Designing a minibinder for a putative restriction endonuclease

A phenylalanine on a beta strand is the landmark of this site, where a strand and a helix of the binder meet around its aromatic ring. It belongs to our target, a putative restriction endonuclease domain-containing protein from Eubacteriales.

Target sequence, possibly one domain of the protein: MPATQPQVNSITLAQYEALPEDKRVEVFDGVIYDMASPSQAHQTISMELSTLINTCIKKKKSSCRVFTAPFDVKLSDHPLTIVQPDIMVICDKNKLDGKRCNGAPDFIIELALPSMDITLICPSPR

Starting minibinder, 66 residues: DVLRDPAFVIYIHLGENEHREENEEFADIIRDYAKKLILRDGKVEIVVYYNGKESPDYTIIIEFKR

That phenylalanine is target F107. The binder's first strand pairs through backbone hydrogen bonds with target D106, I108, E110 and A112, while its helix lies against the target helix bearing L49, L52 and C56. All structures here are predictions, and every change in binding is a computer model's judgment of them rather than a measurement. Each mutant is made from, and compared with, the best design so far.

1. Problem: What does Y11L do in the binder's first strand? Solution: It is predicted to be neutral. Leucine keeps the backbone hydrogen bond and packing with target E110 but loses tyrosine's contact with target A112. Strand pairing uses main-chain atoms, which may explain the tolerance. The starting design stays.

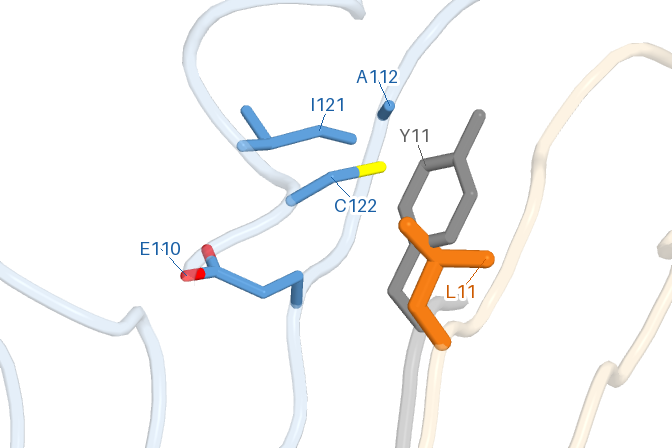
Y11L, with the old side chain gray, the new one orange, and target E110, A112, I121 and C122 blue. The close-ups each come from a single predicted structure, whose polar contacts are dashed; a bond that most other predictions lack is treated as absent in the text.

2. Problem: How do A7R, in a binder loop, and K43L, in the second strand, fare together? Solution: Predicted binding is about the same, and neither is kept. Alanine grazes target L113 and P114, arginine only P114, and position 43 has no stable partner either way. Binder I30 meanwhile trades target F107 for I53.

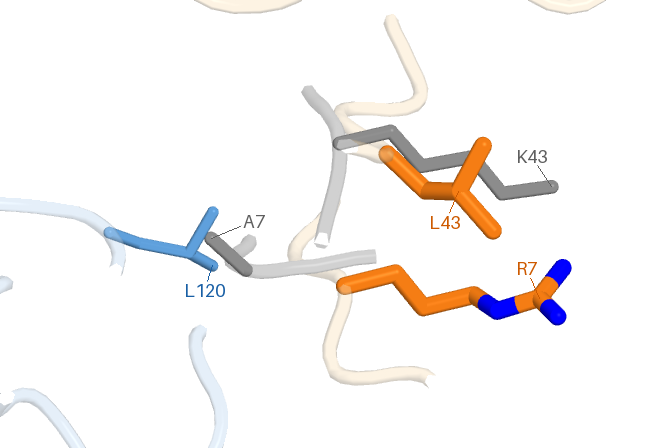
A7R and K43L, with the old binder laid onto the new pose and target L120 drawn.

3. Problem: What if Y11Q puts a polar amide in the first strand? Solution: The mutant ties with the start in silico and is set aside. Glutamine gives up the packing against target E110 and A112 but preserves the backbone bond to E110. In this design, the ring appears dispensable.

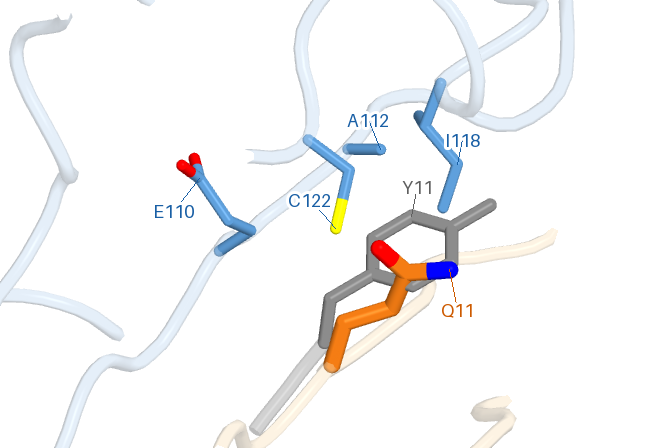
Y11Q beside target E110, A112, I118 and C122.

4. Problem: What follows from K43P in the second strand? Solution: Neither a gain nor a loss is predicted, so lysine stays. Neither residue holds a target contact, although binder L37 now meets target I45. Proline often disrupts strands because it lacks a backbone NH, but no such cost shows in this comparison.

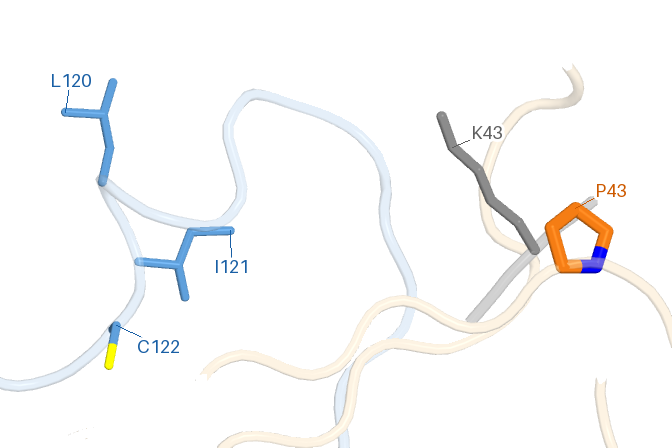
K43P with target L120, I121 and C122.

5. Problem: How does the binder respond to D1G at its N-terminus with I12V in the first strand? Solution: The pair is predicted to be neutral and is not retained. Position 1 has no lasting contact before or after. Valine, one carbon smaller and still beta-branched, rests against target F107 as isoleucine does, and binder F8 picks up target P114.

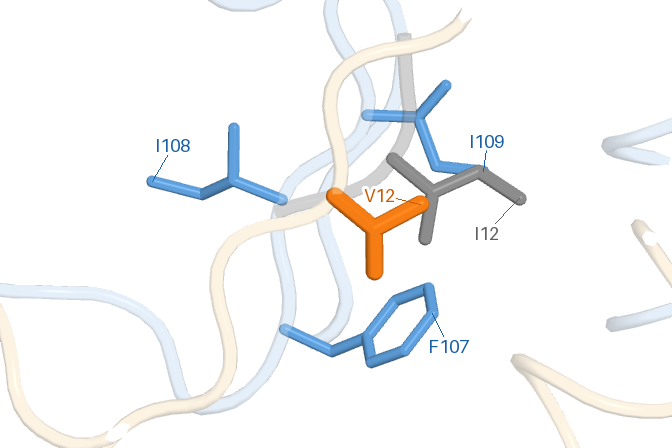
I12V beside target F107, I108 and I109.

6. Problem: What happens with P6I in the opening loop and Y33V in the helix? Solution: This mutant underperforms in silico and is dropped. Originally, P6 lies against target P114, and Y33 covers target E48, L49 and L52. The mutant cannot be placed reliably on the target, so its contacts are unknown, and neither replacement can be blamed alone.

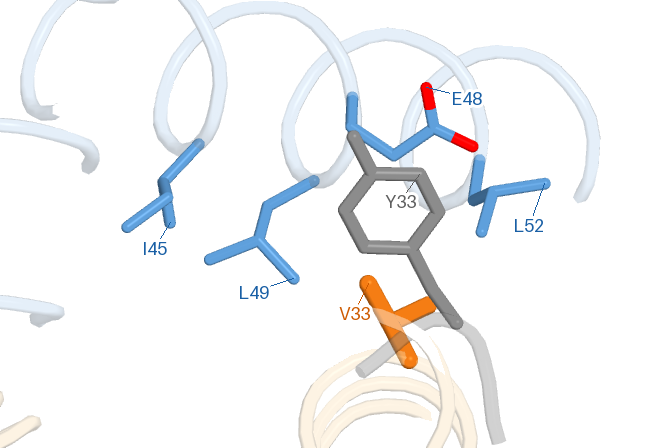
Y33V with target I45, E48, L49 and L52.

7. Problem: What does Y11L do alongside T59I in the third strand? Solution: Computed binding is essentially unchanged, and the start stands. L11 again holds target E110 and releases A112, while position 59 engages nothing consistently as either residue. The pose shifts and binder I30 reaches target I53, without evident benefit.

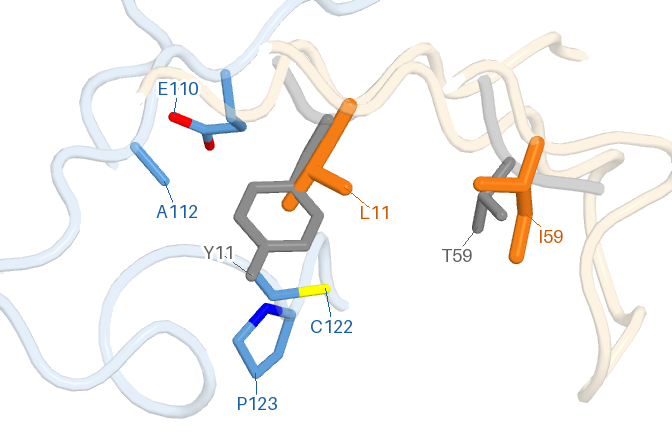
Y11L and T59I with target E110, A112, C122 and P123.

8. Problem: What is the effect of D1N, which removes a negative charge from the first residue? Solution: It is predicted to be neutral and is left behind. Neither aspartate nor asparagine settles against the target, so this side chain probably has little influence on the interface.

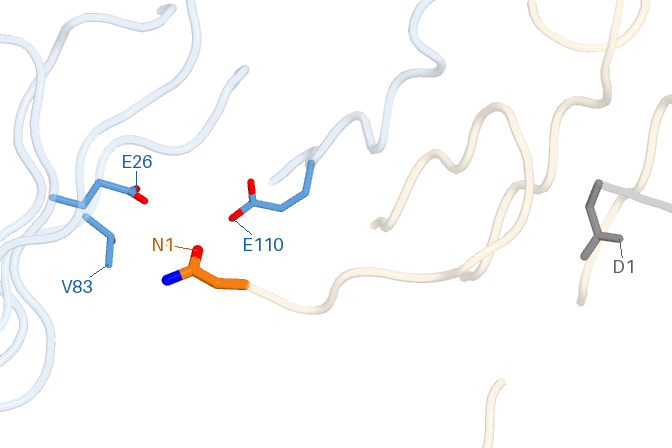
D1N, with the old binder superposed on the new pose and target E26, V83 and E110 drawn.

9. Problem: How does E25L fare in the binder's helix? Solution: It performs on a par with the start in silico, so glutamate remains. Leucine still touches target C56 and K60 but cannot form the salt bridge to K60, and binder Y11 loses target A112. Exposed salt bridges compete with water, which may make this one cheap to lose here.

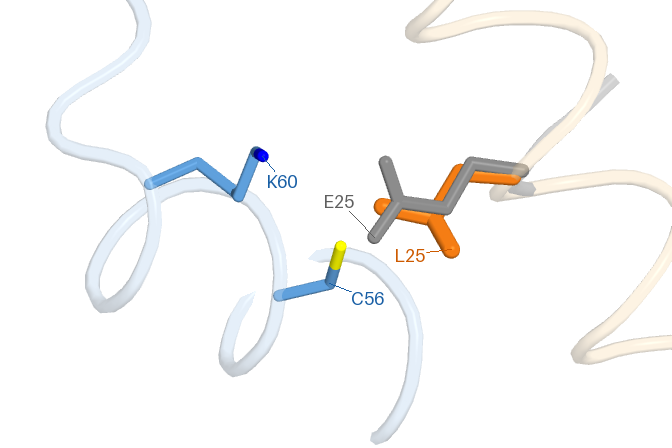
E25L beside target C56 and K60.

10. Problem: What about Y33I alone, further along the helix? Solution: The result is a predicted loss, and tyrosine stays. Where Y33 spans target E48, L49 and L52, the isoleucine mutant yields no trustworthy bound arrangement. Isoleucine and the earlier valine are both shorter than tyrosine and beta-branched, suggesting that this position needs more reach or a broad aromatic face.

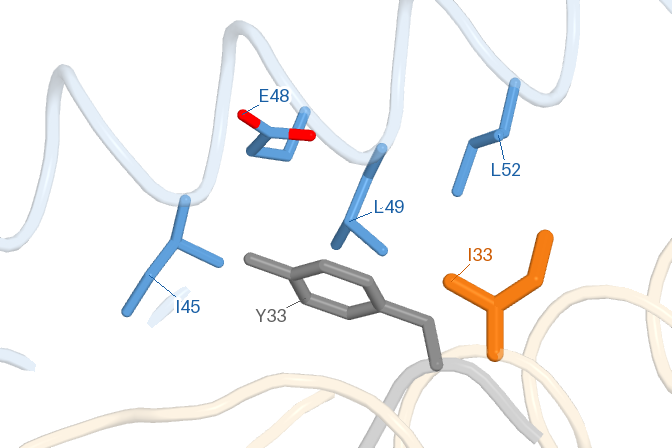
Y33I with target I45, E48, L49 and L52.

11. Problem: What comes of G15Y in the first strand together with D41G in a binder loop? Solution: The pair is predicted to boost binding greatly and becomes the best design so far. Y15 keeps the backbone bond to target D106 and adds packing against target A104, while G41 brushes target L120, where aspartate has no steady partner. The pose shifts: binder P6 meets target M116, binder L37 meets target I121, and binder Y33 hydrogen-bonds to target E48, although binder I30 loses target L49. Tyrosine offers more surface than glycine and suits strands better, a plausible explanation, but the two replacements are never tested separately.

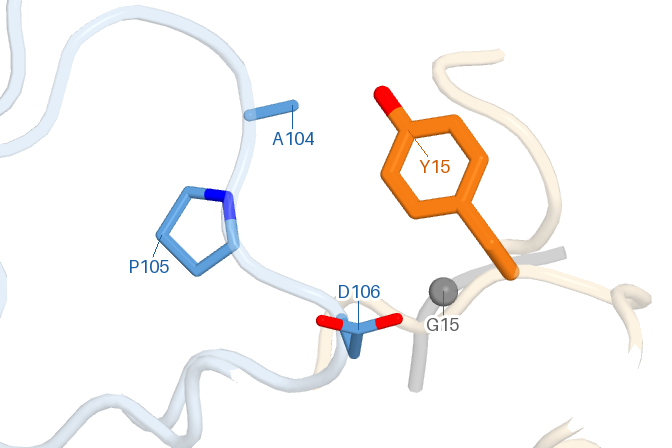
G15Y beside target A104, P105 and D106.

12. Problem: On this new background, what do Y11L in the strand and E25L in the helix do together? Solution: They are predicted to diminish binding and are discarded. L11 keeps target E110 and exchanges A112 for I121, while L25 touches target C56 and K60 without the salt bridge. As the pose moves, binder F8 leaves target L113 for A41 and H42, and binder Y15 loses its backbone bond to target D106. Each replacement is neutral in the starting design, so either the combination or the new background may be responsible.

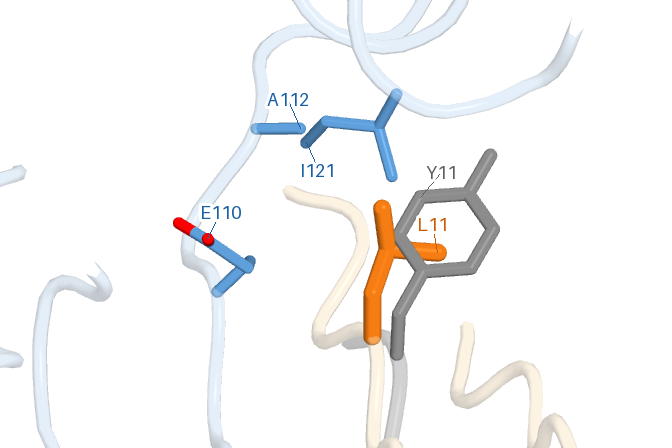
Y11L with target E110, A112 and I121.

13. Problem: What does H13D do in the first strand? Solution: It is predicted to be deleterious, so histidine stays. Both residues touch target I108 and bond to its backbone, so the contacts do not explain the result. Aspartate is a poor strand former, and its charge may be unwelcome opposite a target strand carrying D106 and E110.

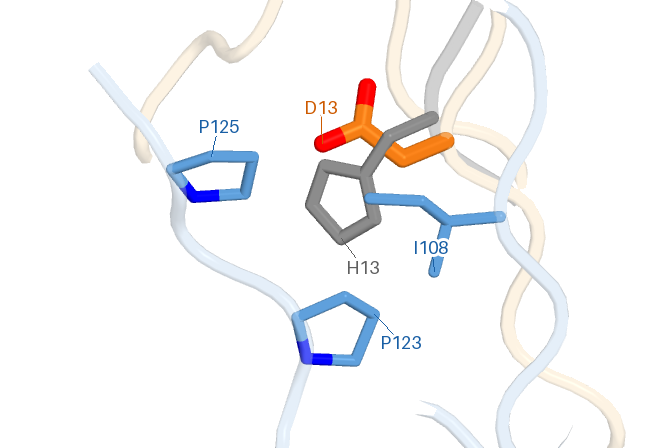
H13D with target I108, P123 and P125.

14. Problem: And L14R, at the next strand position? Solution: The mutant underperforms in silico and is not kept. Arginine still contacts target F107, but the binder shifts. Its F8 moves from target L113 to A41 and H42, and its P6 and L37 lose target M116 and I121, respectively. A long, charged side chain probably fits the nonpolar surroundings of F107 less well than leucine.

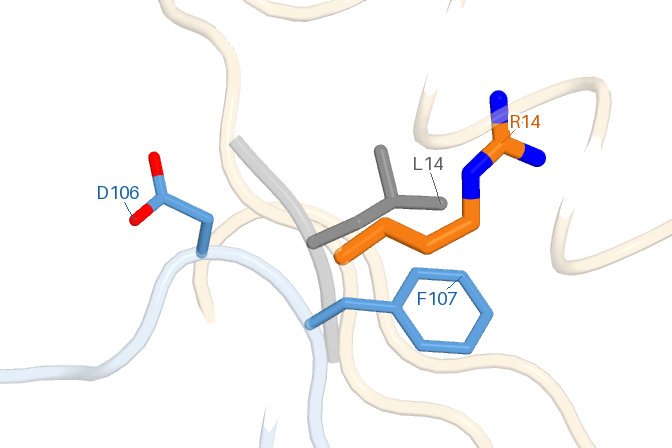
L14R beside target D106 and F107.

15. Problem: How does I30T fare in the helix? Solution: It brings a predicted gain and joins G15Y and D41G in the best design so far. Isoleucine contacts target F107 and I109, whereas threonine contacts L49 and I109, and binder N23 gains packing against target D106. The smaller side chain may let the helix seat more comfortably. No hydrogen bond from its hydroxyl to the target appears, so size is a likelier reason than polarity.

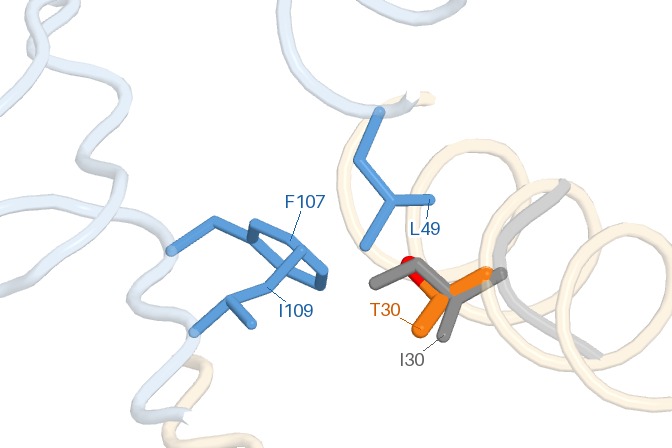
I30T among target L49, F107 and I109.

16. Problem: What results from P6S in the opening loop with H13D in the strand? Solution: A loss is predicted, and both are dropped. Serine gives up proline's contact with target P114 and only skims target A41. D13 keeps its backbone bond to target I108 but loses the packing there. H13D is unfavorable alone in mutant 13, so the share of P6S is uncertain.

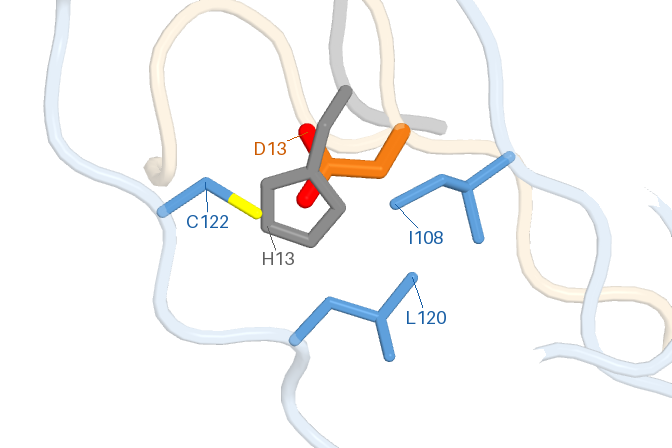
H13D with target I108, L120 and C122.

17. Problem: What do N17Y and H19I do in the loop between strand and helix? Solution: They are predicted to diminish binding sharply and are rejected. N17 hydrogen-bonds to target D106 and H19 leans on target C91, but neither new residue finds a lasting partner. In the shifted pose, binder Y15 and N23 lose their packing against D106, and Y15 also loses its backbone bond. New contacts, such as binder L3 with target A41 and T44, do not make up for this. The original loop seems to anchor this end of the interface, though its two residues cannot be judged separately.

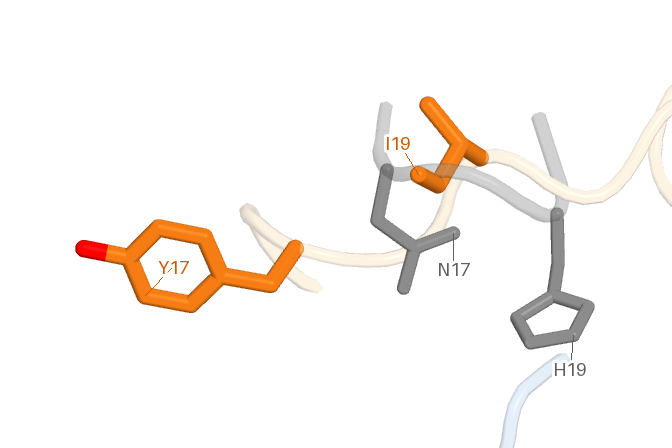
N17Y and H19I, with the old binder overlaid on the new pose and no target residue near enough to draw.

The overall best is mutant 15, carrying G15Y, I30T and D41G. It far outperforms the start in silico, and its interface is predicted with confidence.

Final sequence: DVLRDPAFVIYIHLYENEHREENEEFADITRDYAKKLILRGGKVEIVVYYNGKESPDYTIIIEFKR

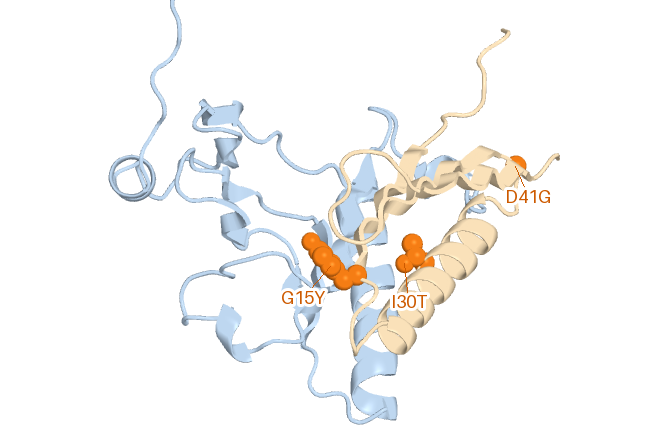
The final complex, with the target pale blue, the binder pale orange, and the side chains changed by G15Y, I30T and D41G as orange spheres.

What, then, does this target want? The predictions favor a binder strand whose positions 9, 11, 13 and 15 pair with the backbone of target A112, E110, I108 and D106. Nonpolar side chains at binder positions 10, 12 and 14 cover target L111 and F107. Tyrosine at 15, reaching target A104, is favored together with glycine at 41, and the binder loop should retain N17 and H19 to hold target D106 and C91.

On the binder's helix, the favored arrangement has a small threonine at 30 against target L49 and I109, and a large tyrosine at 33 that covers the target helix and bonds to its E48. Binder F26, never varied, fills a hydrophobic patch of target I53, C56, I57, V89 and F107.

The predictions argue against aspartate at binder position 13, arginine at 14, short beta-branched residues at 33, and replacing 17 and 19 together with more hydrophobic ones. Positions 1, 7, 43 and 59 appear tolerant of the replacements tried. Leucines at 11 and 25 are tolerated singly in the starting design but disfavored together in the improved one, so a neutral replacement needs checking again whenever its context changes.